Scientist: The target is a Gfo/Idh/MocA-like oxidoreductase N-terminal domain-containing protein from Nocardia, possibly just one domain of it: MSTVPVALGWVHPESPALEWDMAQVRRLAQRLGYVLVWAPECSRLPLADQVRAVGAEVVIAPHPEHFDVRTLNAVMGVADIETVCPRLSFARWASSPHSGGPIFRV

The starting nanobody, numbered sequentially along the chain, is: QVQLQESGGGLVQAGGSLRLSCAASGNIFSIVYVGWYRQAPGKERELVAGIFSGGGTYYADSVKGRFTISRDNAKNTVYLQMNSLKPEDTAVYYCAVGLEGGEIDLSSPGYWGQGTQVTVSS

Co-folded model of the target and the binder:
């Protein structure tokens, strides 16, 4: 089986430009060297659980606003986040949330 | 190119077990994902279970605790162990793969086997 790292694509289901957003995510995944995976539409798993099931290194989304705050925090516990426009990178925080909390990024 | 051969389907009584096999050949090192899908008469094809190259697994709620997906890398084969079978598990079961050269939609991967019939009688 392949050793290429996997990214999970994420577009908010209510996006008014769903196909365009998915195409932008695809282009970024290709540029970063990831295999892009889209979860089944019928999945009821929280996004962080989808990340774990897929084994994704990163979640790629069109814009940070596609996440609500709780989803963003949960995902950053298990994966990095990359956005297309604005082009931003969010590093996953430490695995020990009790003692360290989120890792400051600069 | 990847070729997929499913086997292990058949007729079984409710409560019984079957093991499906999906043997892959060709460009097998490009495989990132292998999934089992099923389609019952008059229904849409649905994802049953999947396994990723990194070892992560996914199961539909309807089969959790009853079905187990596994792989044997030496044989390039993925198995679906189906226990505690019910009449509603009756369907054609398909193996499908996602390759590293593109994107993978888990609802509809790009490469499919021919299917194997599973029939569960009451």
């Amino acid at each position: 089986m392949s050793t290429v790292p996997v990214a999970l694509g994420w577009v908010h289901p209510e996006s008014p430009a769903l196909e365009w957003d998915m195409a932008q995510v695809r282009r970024l995944a290709q540029r970063l060297g990831y295999v892009l995976v889209w979860a089944p539409e019928c999945s009821r798993l929280p996004l962080a659980d989808q990340v774990r099931a897929v084994g994704a290194e990163v979640v790629i989304a069109p814009h940070p606003e596609h996440f609500d705050v709780r989803t963003l925090n949960a995902v950053m516990g298990v994966a990095d986040i990359e956005t297309v426009c604005p082009r931003l990178s969010f590093a996953r925080w430490a695995s020990s949330p009790h003692s360290g909390g989120p890792i400051f990024r600069v | 190119q990847v070729q997929l051969q499913e086997s292990g389907g058949g007729l079984v009584q409710a409560g019984g077990s079957l093991r499906l096999s999906c043997a892959a050949s060709g460009n097998i090192f490009s495989i990132v994902y292998v999934g089992w899908y099923r389609q019952a008469p008059g229904k849409e094809r649905e994802l049953v279970a999947g396994i990723f190259s990194g070892g992560g697994t996914y199961y539909a709620d309807s089969v959790k605790g009853r079905f187990t997906i596994s792989r044997d890398n030496a044989k390039n084969t993925v198995y679906l162990q189906m226990n505690s079978l019910k009449p509603e598990d009756t369907a054609v079961y398909y193996c499908a793969v996602g390759l590293e050269g593109g994107e993978i939609d888990l609802s509809s991967p790009g490469y499919w086997g021919q299917g194997t019939q599973v029939t569960v009688s009451s």

Colleague: All structures and binding outcomes here are a model's in silico predictions, not measurements.

Scientist: What does I31V/L106K do? In CDR1, I31 makes a backbone hydrogen bond with target S2. In CDR3, L106 rests against target V37, A39 and P40 and bonds to the W38 backbone.

Colleague: Predicted binding is far weaker, with no reliable placement of the nanobody. Lysine's charge may suit that nonpolar patch poorly, but either substitution could be responsible. The starting design remains the reference.

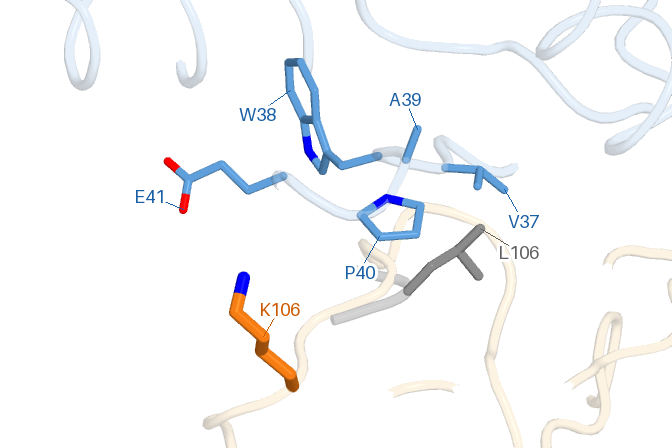
L106K overlaid on the earlier pose near target V37 to E41, with the old side chain gray, the new one orange and target residues blue. These views use one predicted model apiece and draw its polar contacts as dashes; only those that persist from model to model count as bonds in the text.

Scientist: And F29S/G56S? F29 shares a backbone hydrogen bond with target S2, while G56 in CDR2 grazes target A53.

Colleague: The pair is predicted to improve binding and becomes the reference. S29 keeps the bond, which needs no ring, and S56 lies lightly along target R52 to G55. Neither can be credited separately.

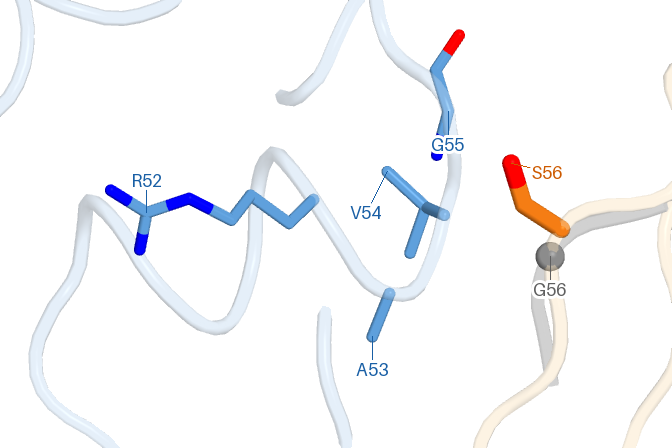
G56S beside target R52, A53, V54 and G55.

Scientist: Y58 in CDR2 leans on target L45 and A53. How does Y58W fare?

Colleague: It is a predicted gain, and is carried forward. W58 keeps both partners and adds target A39, P40, S43, Q50 and V54, so the larger ring probably covers this mostly nonpolar surface better. Binder T57 also gains a backbone hydrogen bond with target A53, though binder I104 loses touch with target V37.

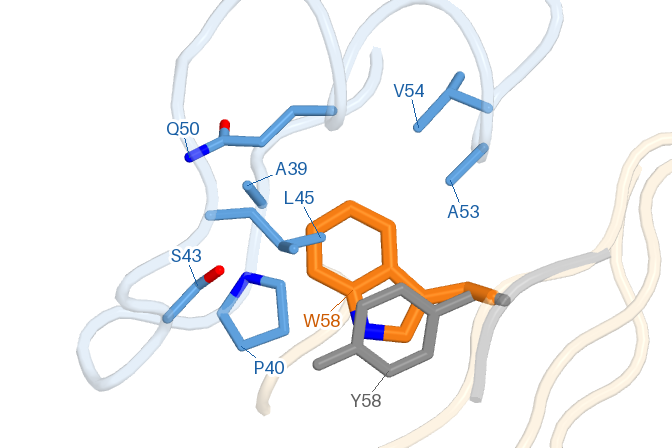
Y58W among target A39, P40, S43, L45, Q50, A53 and V54.

Scientist: What about L106V, where leucine contacts target V37 through P40?

Colleague: The calculation strongly disfavors it. The nanobody docks differently and the valine finds no steady partner. Being shorter and branched near the backbone, it may fail to fill leucine's space.

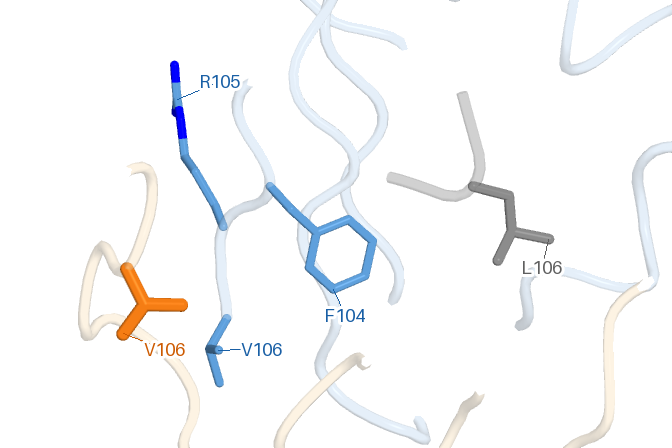
L106V, with both binders superposed, near target F104, R105 and V106.

Scientist: F52 in CDR2 sits against target V37 and V54. What happens with F52T?

Colleague: That is a large predicted loss, leaving no dependable binding mode. A small, polar threonine probably cannot cover the two valines as the ring does.

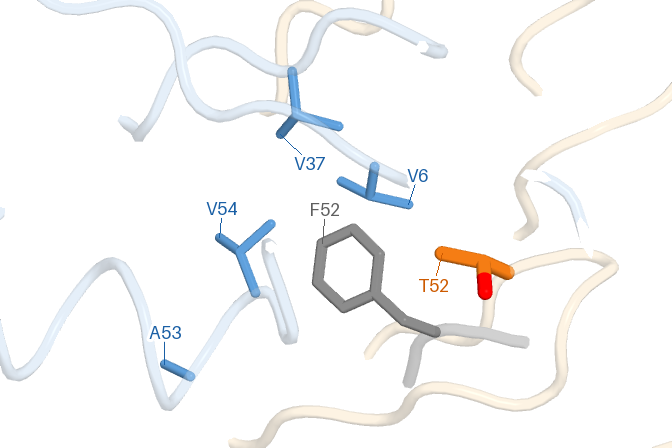
F52T near target V6, V37, A53 and V54.

Scientist: Take F52D/S53R, which replaces that ring and its neighbor. S53 touches target M1 and hydrogen-bonds to the S2 backbone.

Colleague: It is expected to hurt badly, and the complex becomes uncertain. Aspartate would put a charge against valines, and arginine might crowd the target's N-terminus; their effects cannot be separated.

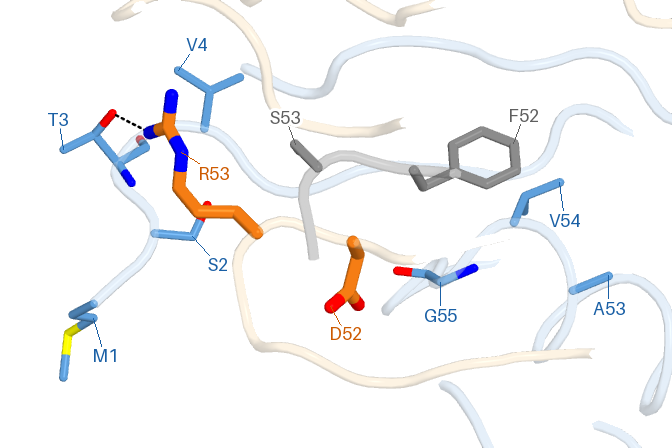
F52D/S53R near target M1 to V4 and A53 to G55.

Scientist: How about L106S, at the leucine lying along target V37 to P40?

Colleague: Predicted binding drops sharply. In a different pose, serine only brushes target F104. It presumably offers too little nonpolar surface to hold the original site.

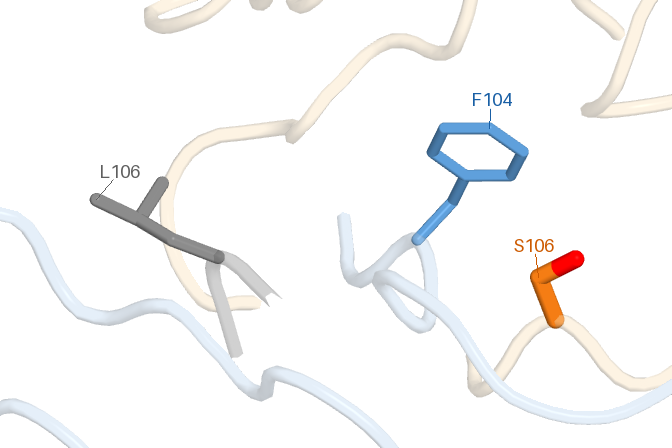
L106S, with both binders superposed, near target F104.

Scientist: D105 in CDR3 makes only glancing contact with target W38. What does D105Y bring?

Colleague: The calculation favors it, so it joins the reference. Y105 settles against target M22 and W38, and binder S107 now meets target P40. An aromatic ring likely suits methionine and tryptophan better than a short, charged side chain does.

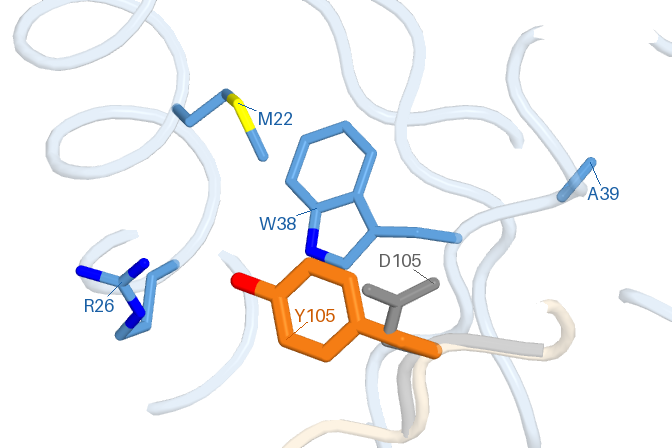
D105Y beside target M22, R26, W38 and A39.

Scientist: Consider S29Y/Y33K in CDR1. S29 has its backbone bond to target S2, and Y33 just reaches target M1.

Colleague: This is predicted to impair binding severely, with no trustworthy pose. Position 29 held a ring at the start, which casts some suspicion on Y33K, but Y33's faint contact does not explain the loss.

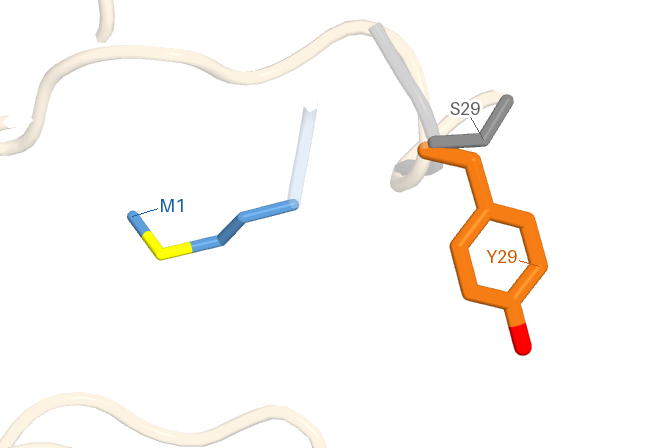
S29Y overlaid on the earlier pose near target M1.

Scientist: What does L106K do alone, replacing the leucine against target V37, A39 and P40?

Colleague: It gives a large predicted loss. The binder moves, leaving lysine skimming target I103 and R105. The charge probably fits the original patch poorly, and this substitution could have sufficed for the loss with I31V/L106K.

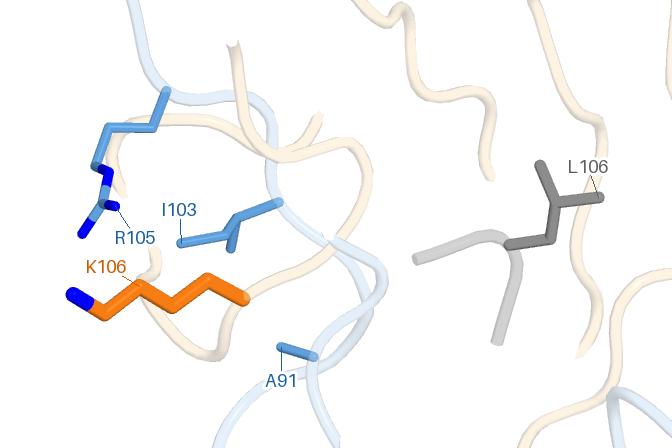
L106K, with both binders superposed, near target A91, I103 and R105.

Scientist: And S30R/F52S? S30 in CDR1 grazes target S2, and F52 covers target V37 and V54.

Colleague: Predicted binding is much weaker. The pose shifts, R30 has no stable partner and S52 only brushes target P5. Binder S29 and I31 lose their backbone bonds to target S2, and I31 leaves target M1. Removing the ring is a plausible cause, as with F52T, though arginine may contribute.

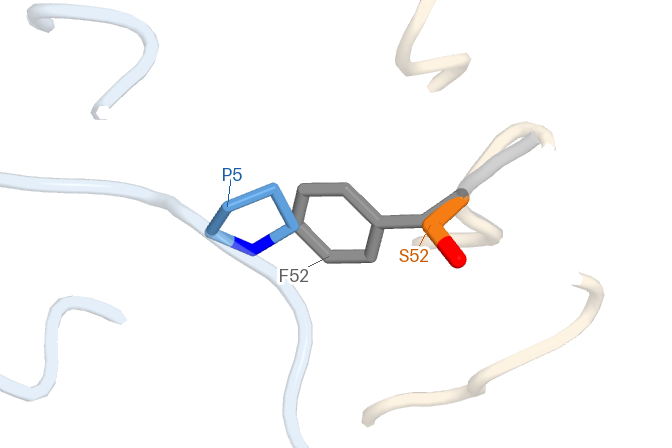
F52S, with both binders superposed, near target P5.

Scientist: How does S56G/Y105P compare? S56 lightly contacts target R52 to G55, and Y105 lies on target M22 and W38.

Colleague: It is heavily disfavored by the calculation, and no clear docking emerges. Glycine was there at the start, so I suspect proline, which removes the ring and constrains CDR3 between two residues that bond to the target's backbone.

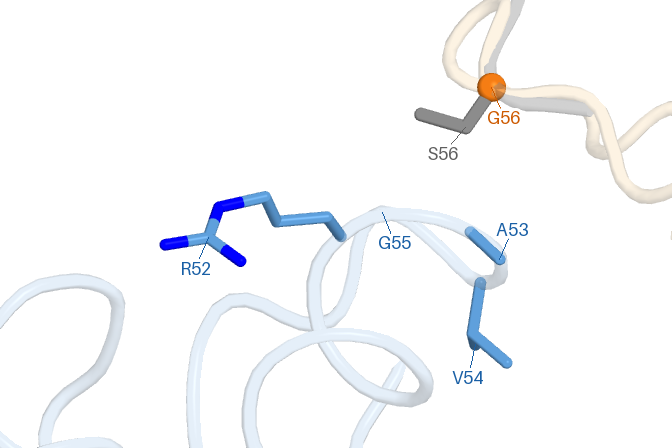
S56G overlaid on the earlier pose near target R52 to G55.

Scientist: What about S30T/Y105T, changing the serine near target S2 and the tyrosine on target M22 and W38?

Colleague: That is expected to hurt greatly. The pose changes and neither threonine holds a steady contact. Losing the ring may matter, but aspartate at 105 supported the original pose, so that is not a full explanation.

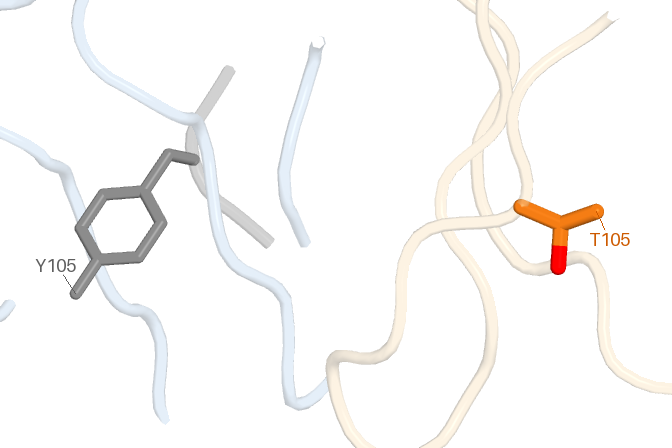
Y105T, with both binders superposed and no target residue close enough to draw.

Scientist: S29L/L106F alters the residue bonded to target S2 and the leucine on target V37, A39 and P40. What is the result?

Colleague: A steep predicted loss. In another pose, F106 rests on target P102 and F104, and L29 has no consistent contact. Phenylalanine may be the wrong shape for leucine's site, although this pair does not isolate it.

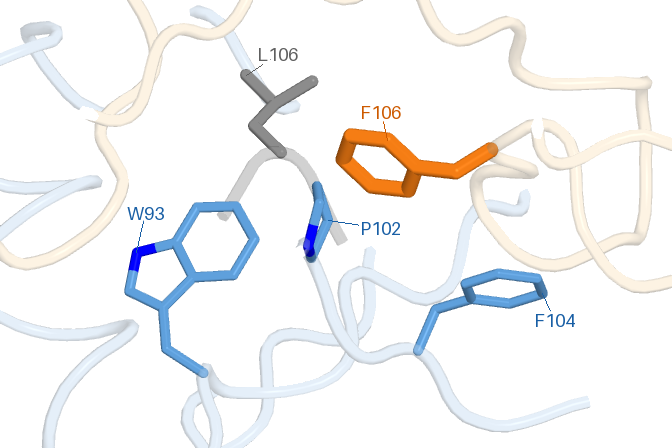
L106F, with both binders superposed, near target W93, P102 and F104.

Scientist: F52I puts another hydrophobic residue at the position facing target V37 and V54. How does it do?

Colleague: It is predicted to impair binding greatly, and the placement becomes unreliable. Hydrophobicity alone seems insufficient; the ring's size or flatness may matter.

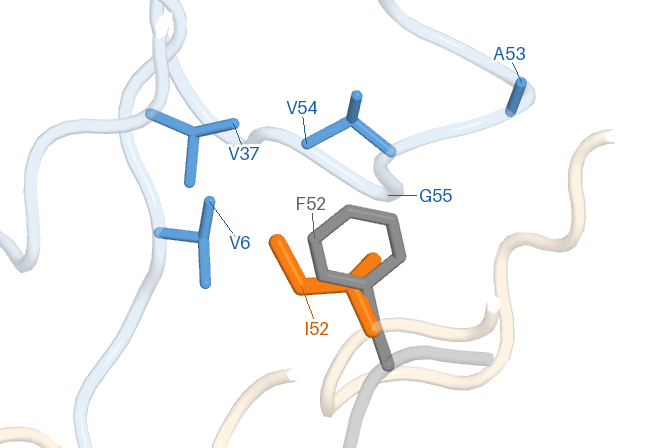
F52I overlaid on the earlier pose near target V6, V37, A53, V54 and G55.

Scientist: And S56D/E100F? S56 skims target R52 to G55, while E100 in CDR3 hydrogen-bonds to target S2 and touches V4.

Colleague: Predicted binding falls a long way, with no settled pose. Phenylalanine cannot make glutamate's side-chain hydrogen bond, and aspartate may be awkward beside target A53 and V54. Either could be the cause.

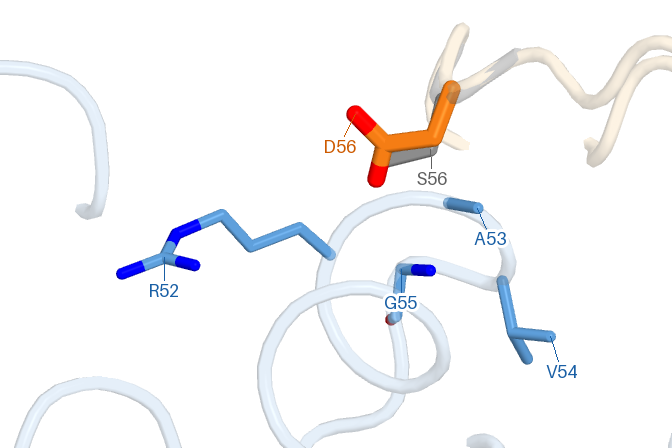
S56D beside target R52 to G55.

Scientist: What of S56G/W58N? Besides that serine's light contacts, it changes the tryptophan spanning target A39, P40, S43, L45, Q50, A53 and V54.

Colleague: The calculation disfavors it by a wide margin. Both new residues merely graze target A53. Losing tryptophan's broad coverage is the likelier reason, though the serine goes too.

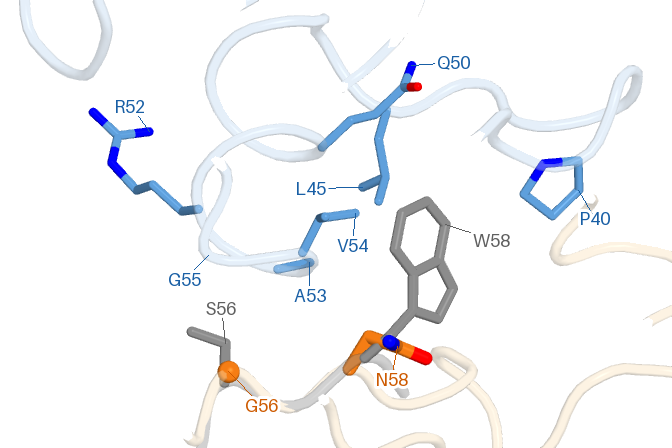
S56G/W58N near target P40, L45, Q50 and R52 to G55.

Scientist: How does F52L fare in place of the ring on target V37 and V54?

Colleague: It is a large predicted loss, without a credible pose. Like threonine and isoleucine, leucine apparently cannot reproduce the ring's fit.

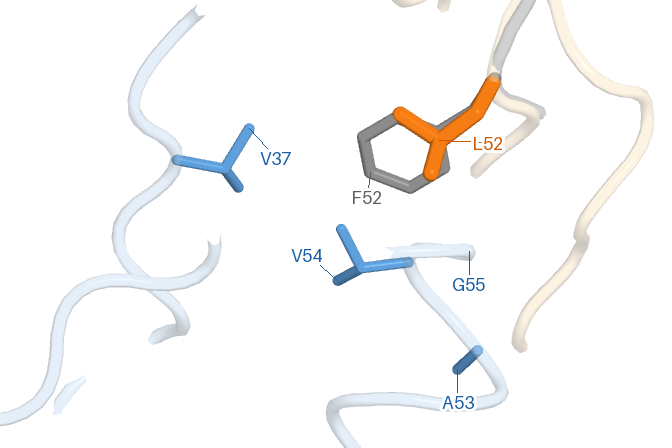
F52L overlaid on the earlier pose near target V37, A53, V54 and G55.

Scientist: And F52L/Y105F, which also changes the tyrosine against target M22 and W38?

Colleague: Predicted binding is far weaker, and the docking is uncertain. F52L does that by itself, so this says little about whether Y105 needs its hydroxyl.

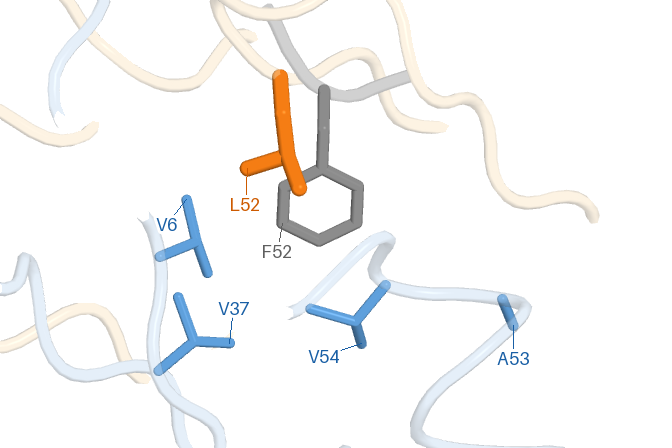
F52L near target V6, V37, A53 and V54.

Scientist: Which design comes out best?

Colleague: The reference carrying F29S/G56S/Y58W/D105Y, with a confidently modelled interface and predicted binding far stronger than at the start: QVQLQESGGGLVQAGGSLRLSCAASGNISSIVYVGWYRQAPGKERELVAGIFSGGSTWYADSVKGRFTISRDNAKNTVYLQMNSLKPEDTAVYYCAVGLEGGEIYLSSPGYWGQGTQVTVSS

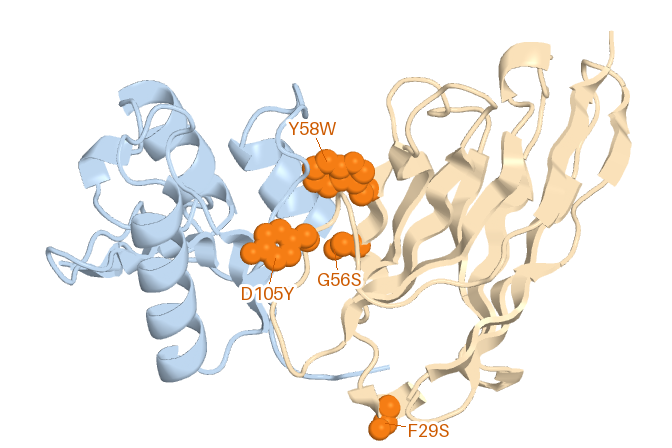
The final complex, with the target pale blue, the binder pale orange and side chains that differ from the start as orange spheres.

Scientist: So what does this target want from a binder?

Colleague: The predictions favor well-fitted nonpolar side chains around target V37 to P40 and V54: phenylalanine at binder 52, leucine at 106 and tryptophan at 58. They also favor tyrosine at 105, against target M22 and W38, and serines at 29 and 56 as a pair.

Around these, the modelled interface uses backbone hydrogen bonds from binder I104 and L106 to target L36 and W38, from T57 to target A53, and from S29 and I31 to target S2. Binder S53 and E100 also bond to target S2, and binder E103 forms a salt bridge with target R26, though none of these residues is varied alone.

The predictions argue against replacing F52, even with leucine or isoleucine, and against shorter, polar or charged residues at 106. Less certainly, since the evidence comes from paired substitutions, they disfavor giving up the rings at 58 and 105.